The target is a Mn2+-dependent serine/threonine protein kinase from Cetobacterium.

Target sequence: MEAIVTHPRSSVFYDKTRDLFIKKFTPKLSNKIKYFFKLRKYPGQNFYYISSFLGSLNIKTPIVVTHSNYYVETKNIKGISLEKFIENNPTNKKIIDDFTSLVITLINNNIYCGDLSLDNFMVKDDEIYVLDLEDYRHVKFFKHTKEEFLKRLKGKIPKYIFENIIKKLQTT

Starting binder sequence: DDDDDDDDETEEEVFRAFRKEIGGRLSPATARRLAREGIRKVRAADALAERNPPPPAREIARIARELRQ

Modelled complex:
């Protein structure tokens, strides 16, 4: 098993034998308290929940092989990051429209992420997969969450993509 | 700071984060008492897990069912 990313909050390992990515979560004590009192889902449980919910919306995610409170195993997608795909294919309008539709679907279903950028997505066979699912929340009752999400998104993706999203939100 | 990811949280920092999450649903005294209890329980669970790391909870339940058969 080979370490890919290791730091205090989480670590990612690659298991060559099973061709799986393994993510272990080590959140701060303040977050563990929230999980203990059931104020938030444990990160591994949230990963699985979001994967299942996005699947019900026909949004592709990594296949979850195993999960627990602080642990998740997913199958290797064998794709490239959306950021790199767009850099390599700058005139591909379809991928930009697909990403736009994906973000609109997230917003319309109250699914938000605080740090969403192009490198949090992967492209395989011209299809977009959503990564880092532990960072997403299904938020049902806070109207200002959409405004905060869009504010953060504006600084995280290319301006022309953000404008495409805003334009489509206004017509729908 | 060199790396925020290496900082341990103080009890007061944990309390403030807990209080923010629950909003005003509990009195400050009650919220502080519960935060301290949570800190104790989580730290005890972490210490136990370090000595005897269990398989994922689903796998543990599966193993227990098989052993009873």
């Amino acid at each position: 098993m080979e370490a890919i990313v290791t730091h205090p909050r989480s670590s990612v390992f690659y298991d060559k034998t099973r061709d799986l990515f393994i993510k272990k979560f080590t959140p701060k004590l303040s977050n563990k308290i929230k999980y203990f009192f059931k104020l938030r889902k444990y990160p591994g449980q949230n990963f699985y929940y979001i994967s299942s919910f996005l699947g019900s919306l026909n949004i592709k995610t990594p296949i979850v092989v195993t999960h627990s409170n602080y642990y998740v195993e997913t199958k290797n997608i064998k794709g490239i990051s959306l950021e790199k795909f767009i850099e390599n294919n700058p005139t591909n309008k379809k991928i930009i429209d697909d990403f736009t539709s994906l973000v609109i679907t997230l917003i319309n279903n109250n699914i938000y992420c605080g740090d969403l950028s192009l490198d949090n997505f992967m492209v395989k066979d011209d299809e977009i997969y959503v990564l880092d699912l532990e960072d997403y929340r299904h938020v049902k009752f806070f109207k200002h969450t959409k405004e905060e999400f869009l504010k953060r998104l504006k600084g995280k993706i290319p301006k022309y993509i953000f404008e495409n999203i805003i334009k489509k939100l206004q017509t729908t | 700071d060199d790396d925020d990811d290496d900082d341990d949280e103080t009890e007061e920092e944990v309390f403030r984060a807990f209080r923010k999450e629950i909003g005003g649903r509990l009195s400050p005294a009650t919220a502080r008492r519960l935060a301290r209890e949570g800190i104790r329980k989580v730290r005890a669970a972490d210490a136990l897990a370090e000595r005897n790391p269990p398989p994922p909870a689903r796998e543990i339940a599966r193993i227990a069912r098989e052993l009873r058969q």

Every structure and outcome here comes from prediction, with nothing measured in a lab.

The first mutant has arginine in place of the binder's Lys20 and asparagine in place of Ala61. Its predicted recognition of the target is about equal to that of the baseline, the starting design. Neither position, in helix 1 and helix 3 respectively, touches the target steadily before or after, which may explain the indifference. Neither mutation is kept.

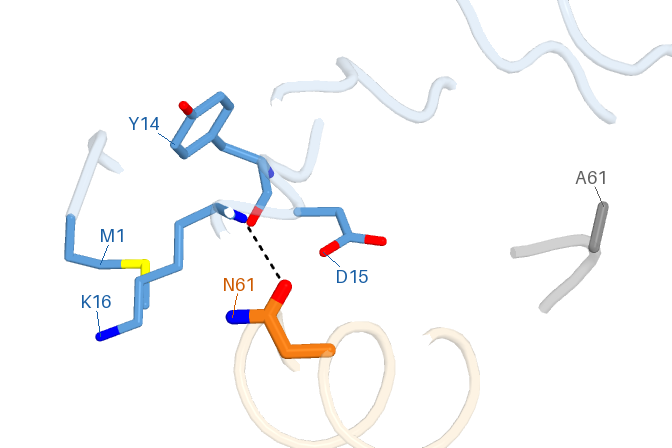
Asparagine in place of Ala61, with the old side chain gray, the new one orange, and target Met1, Tyr14, Asp15 and Lys16 blue. The close-ups each come from a single predicted structure, whose polar contacts are dashed; the description keeps to bonds found in a majority of the models.

Should the binder adopt methionine in place of Ala57 and leucine in place of both Ile60 and Ile63, the target is expected to be held more tightly. These helix 3 positions had no steady contacts. Now Met57 lies against target Lys24 and Tyr71, Leu60 against Phe13, Ile22, Lys24 and Tyr71, and Leu63 against Met1 and Phe13. Binder Leu67 also reaches target Ala3. Together they probably bury a largely nonpolar patch on the target's strands. This mutant becomes the baseline.

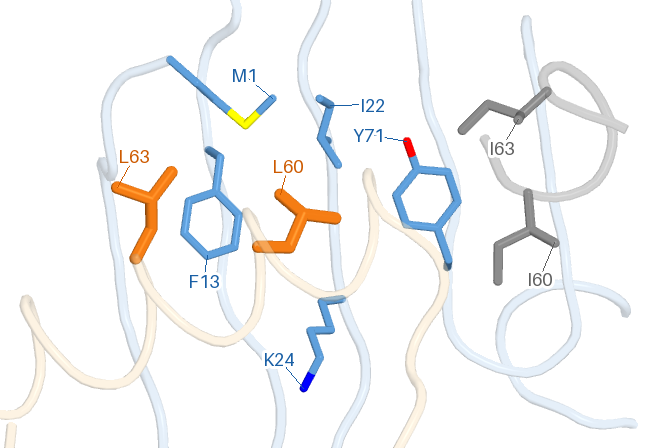
Leucine in place of Ile60 and Ile63, with target Met1, Phe13, Ile22, Lys24 and Tyr71.

Tryptophan in place of Asp4, tyrosine in place of Phe18 and isoleucine in place of Leu60 are likely a large setback. Tyr18, in helix 1, keeps target Ile33, Phe37 and Leu39 as neighbors, though its hydroxyl may suit them poorly. Ile60 loses target Ile22 and Tyr71, and Trp4 finds no steady partner. The binder shifts, and helix 2 gives up contacts with target Ile33 and Phe37. No single mutation can be blamed, and all are dropped.

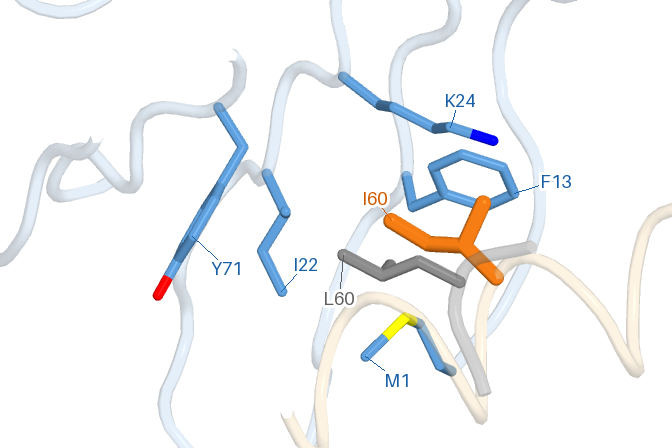
Isoleucine in place of Leu60, with target Met1, Phe13, Ile22, Lys24 and Tyr71.

If the binder is given glutamate in place of Asp46, aspartate in place of Met57 and isoleucine in place of Leu60, it is predicted to bind worse. Glu46 preserves helix 2's salt bridge to target Lys32, so the trouble seems to lie in helix 3. As the binder moves, positions 57, 60, 63 and 67 all lose their contacts, and its Arg58 approaches the like-charged target Arg18. The baseline stands.

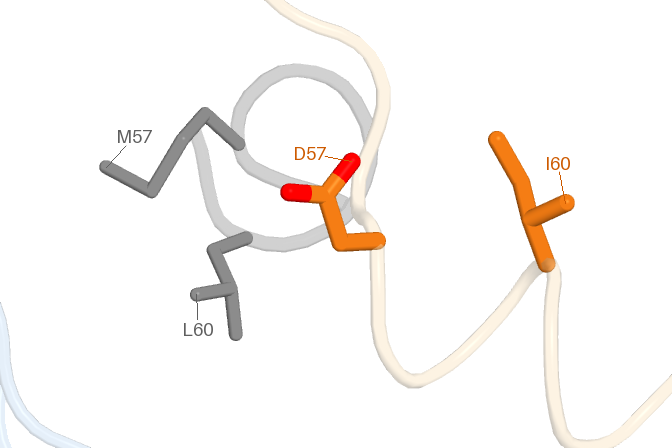
Isoleucine in place of Leu60 and aspartate in place of Met57, with no target residue near enough to draw.

The mutant with leucine in place of Lys41, proline in place of Met57 and alanine in place of Arg62 looks, in prediction, like a far worse binder. Leu41 only grazes target Phe36, where the lysine rested, and position 62 remains out of contact. Pro57 loses target Lys24 and Tyr71, and Leu60 loses most of its partners as the binder repositions. Proline lacks a backbone NH and may distort helix 3. The mutant is discarded.

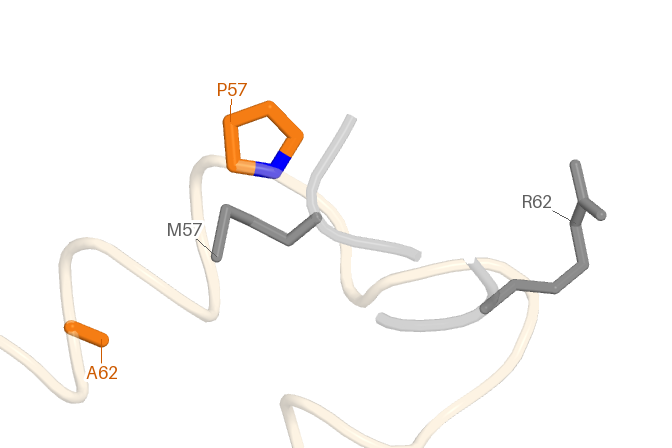
Proline in place of Met57 and alanine in place of Arg62, with no target residue near enough to draw.

With methionine in place of Asp1, alanine in place of Phe18 and isoleucine in place of Val42, the binder is predicted to underperform the baseline badly. The complex is too uncertain for new contacts to be read. Alanine removes the ring that covered target Ile33, Phe37 and Leu39, while isoleucine adds bulk where valine sat among target Leu29, Lys32, Ile33 and Phe36. Either could spoil the fit, and nothing is kept.

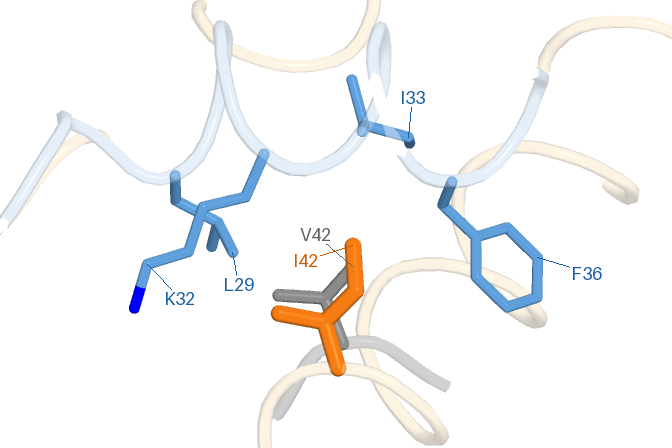
Isoleucine in place of Val42, with target Leu29, Lys32, Ile33 and Phe36.

With glycine in place of both Asp1 and Asp4 and glutamine in place of Lys41, computed recognition is about equal to the baseline's. In the binder's N-terminal loop, position 1 stays free and Gly4 merely brushes target Pro8 and Arg9. Gln41 rests on target Phe36 as lysine did, suggesting that this contact needs no positive charge. The baseline is unchanged.

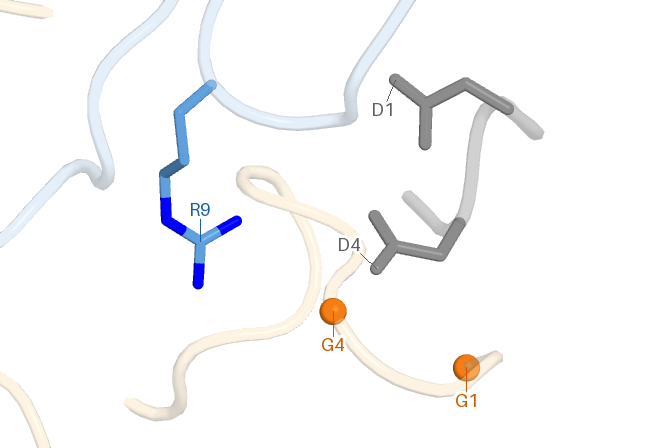
Glycine in place of Asp1 and Asp4, with target Arg9.

Should phenylalanine in place of Glu37 and asparagine in place of Ala61 be adopted, the target is predicted to be held more tightly. The binder's new Phe37, in helix 2, meets the ring of target Phe36, where glutamate had no steady contact. Asn61 hydrogen-bonds to target Lys24, which alanine only skimmed, though Leu60 loses target Tyr71. Asparagine made no contact in the first mutant, so its bond probably depends on the since-remodelled helix 3. Both mutations join the baseline.

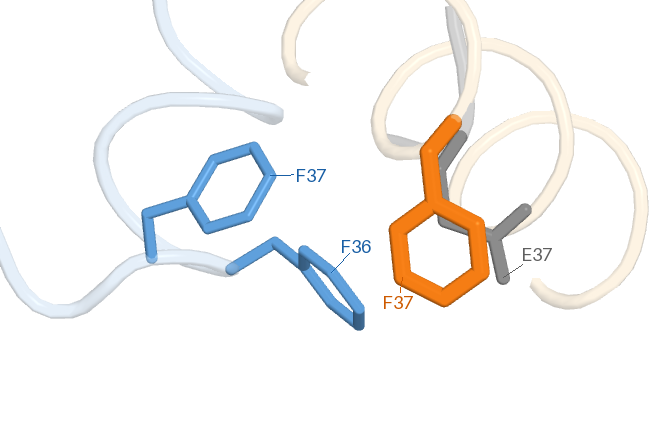
Phenylalanine in place of binder Glu37, with target Phe36 and Phe37.

Lysine in place of Glu9 and leucine in place of Ala64 are likely a setback. Glu9, in the loop, lay against target Lys28 and hydrogen-bonded to Ser30 and the backbone of Leu29 and Ser30. A carboxylate suits the free NH groups at the start of a target helix; lysine cannot accept such bonds and loses every contact. Leu64 also loses alanine's contact with target Phe13. Binder Asp8 picks up target Lys28 and Leu29, apparently without compensating fully. Both mutations are dropped.

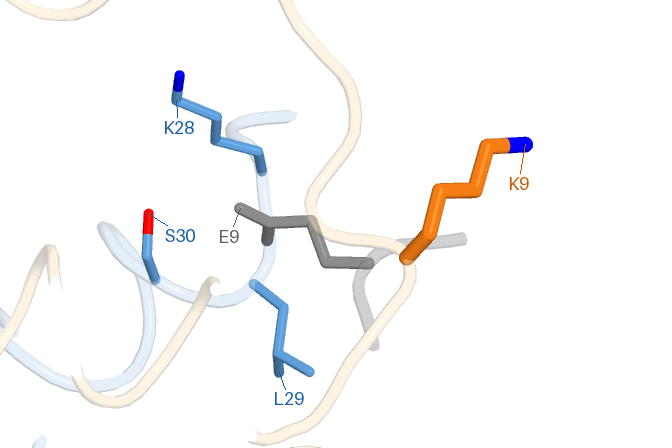
Lysine in place of Glu9, with target Lys28, Leu29 and Ser30.

Given serine in place of Lys41, threonine in place of Val42 and methionine in place of Leu60, the binder is expected to bind worse. Ser41 still touches target Phe36, and Met60 trades target Met1 for Tyr71. Thr42 keeps target Leu29 and Lys32 but loses Ile33 and Phe36. Swapping a methyl for a hydroxyl in this greasy site is a plausible cause, though not an isolated one. The baseline stays.

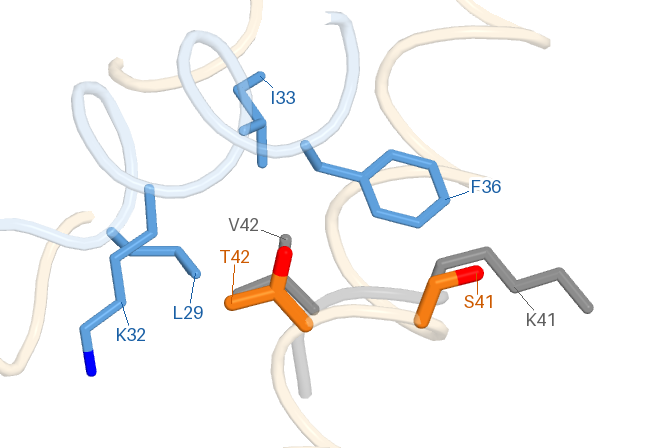
Threonine in place of Val42 and serine in place of Lys41, with target Leu29, Lys32, Ile33 and Phe36.

The mutant with glutamine in place of Glu9, alanine in place of Lys41 and asparagine in place of Asp46 looks like a far worse binder in the model, which cannot place it reliably. The amides remove the charges that faced the target's Leu29–Ser30 backbone and Lys32, and alanine offers target Phe36 little surface. These losses may add up. None is carried forward.

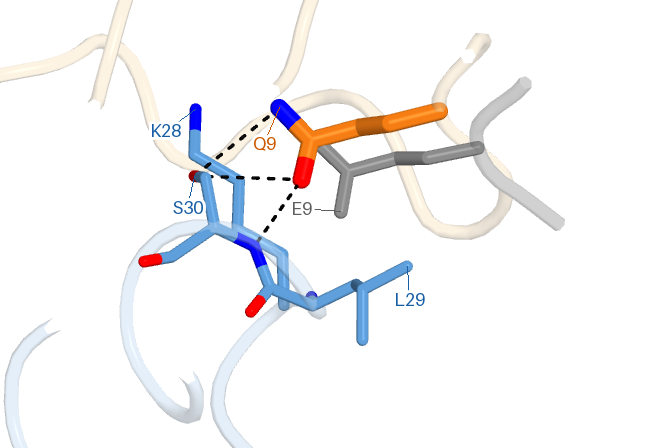
Glutamine in place of Glu9, with target Lys28, Leu29 and Ser30.

With tyrosine in place of Arg19, leucine in place of Ile22 and tyrosine in place of Pro56, the binder is predicted to outbind the baseline. Tyr19, like the arginine, has no steady contact. Leu22, in helix 1, settles against target Leu39, which isoleucine was barely reaching. Tyr56 keeps proline's contact with target Tyr71, now ring against ring, and Leu60 regains that residue. Closer packing at both sites may account for the gain. All three enter the baseline.

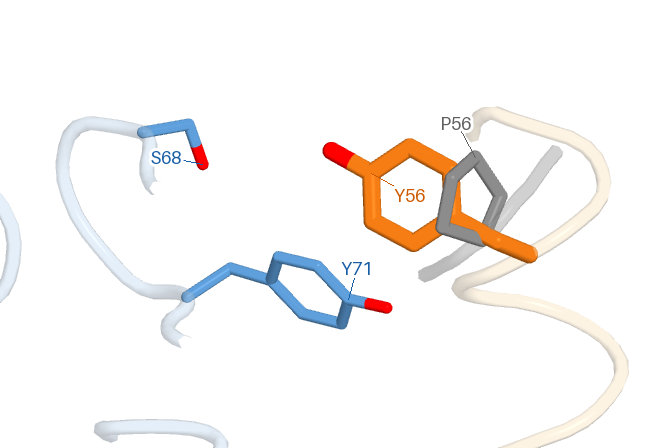
Tyrosine in place of Pro56, with target Ser68 and Tyr71.

In the mutant with aspartate in place of Leu34 and valine in place of Leu60, predicted recognition roughly equals the baseline's. Asp34, in helix 2, still touches target Phe37. Val60 retains target Met1 and Phe13 and exchanges Tyr71 for Lys24, while binder Ala64, Leu67 and Arg68 lose their contacts. The contacts do not explain why this costs so little. Both leucines stay.

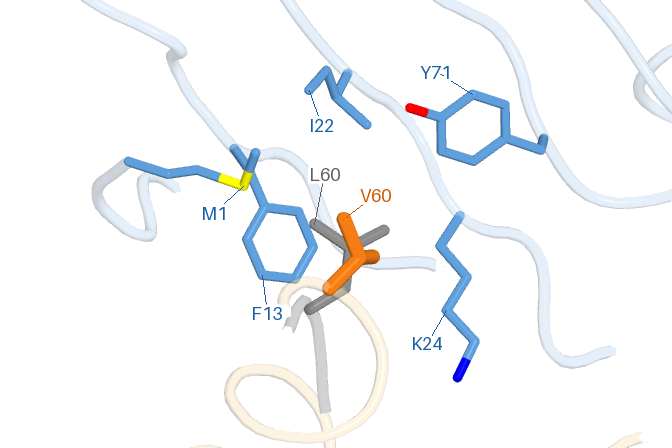
Valine in place of Leu60, with target Met1, Phe13, Ile22, Lys24 and Tyr71.

Should alanine in place of Glu9, aspartate in place of Glu21 and phenylalanine in place of Leu63 be adopted, the target is expected to be held far more weakly. Ala9 forfeits all of glutamate's hydrogen bonds. In helix 1, the shorter Asp21 keeps a salt bridge to target Arg40 and gains one to Lys34, but loses Arg137 and Leu39; binder Leu22 also leaves Leu39. Phe63 retains target Met1 and Phe13, so the missing glutamates seem the likelier cause. The baseline holds.

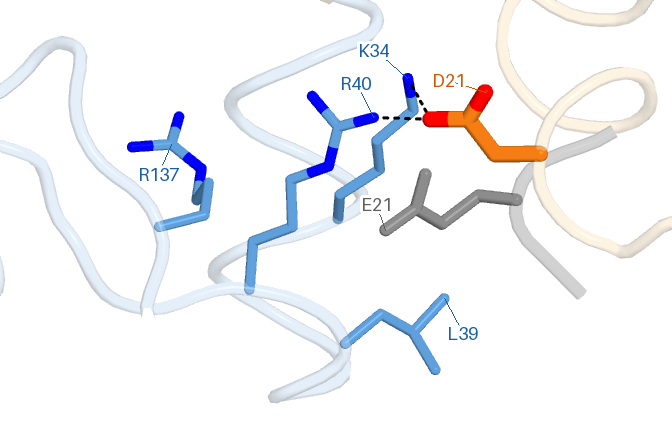
Aspartate in place of Glu21, with target Lys34, Leu39, Arg40 and Arg137.

Tryptophan in place of Glu21, serine in place of Leu34 and glutamate in place of Leu63 are likely a large setback. Trp21 touches target Lys34 and Leu39 but cannot form the salt bridges to Arg40 and Arg137. Ser34 hardly reaches target Phe37, and Glu63 hydrogen-bonds to the backbone of target Met1 while abandoning Phe13. Binder Leu22, Val42 and Leu60 also shed contacts. The damage appears widespread, and the mutant is set aside.

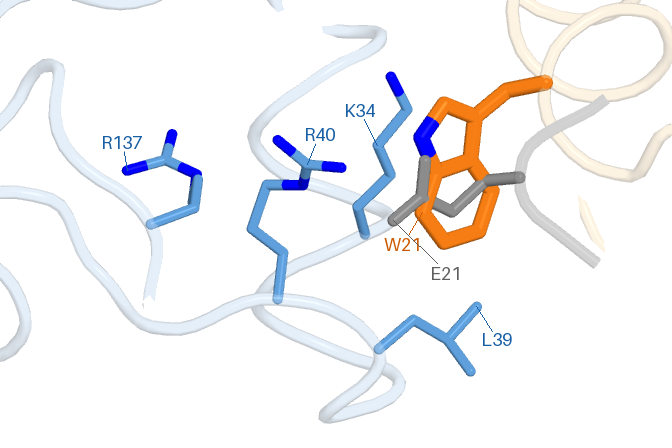
Tryptophan in place of Glu21, with target Lys34, Leu39, Arg40 and Arg137.

The best design overall carries Tyr19, Leu22, Phe37, Tyr56, Met57, Leu60, Asn61 and Leu63. It is predicted to bind far better than the start, with a confidently modelled interface.

Final binder sequence: DDDDDDDDETEEEVFRAFYKELGGRLSPATARRLARFGIRKVRAADALAERNPPPYMRELNRLARELRQ

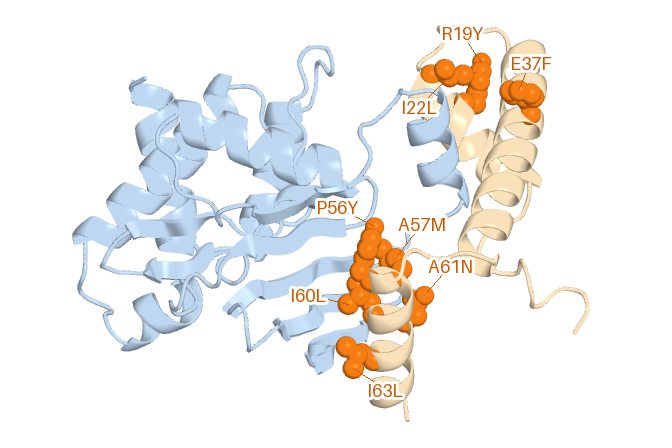
The final complex, with the target pale blue, the binder pale orange and side chains that differ from the start as orange spheres.

The predictions favor covering two nonpolar target surfaces, although mutations always came in groups, so individual roles are inferred. Around target Leu29, Ile33, Phe36, Phe37 and Leu39, they favor binder Val14, Phe18, Leu22, Phe37 and Val42. On the target surface around Met1, Phe13, Lys24 and Tyr71, they favor Tyr56, Met57, Leu60, Leu63 and a small Ala64, with Asn61 bonding to target Lys24. Acidic side chains complete the interface: Glu9 at the target's Leu29–Ser30 backbone, Glu21 at target Arg40 and Arg137, and Asp46 at target Lys32.

Binder positions 1, 4 and 20 look tolerant, and glutamine at 41, aspartate at 34 and valine at 60 look acceptable. The predictions argue against removing the acidic anchors, altering Phe18 or Val42, putting proline or aspartate at 57, returning to isoleucine at 60, or placing a charge at 63.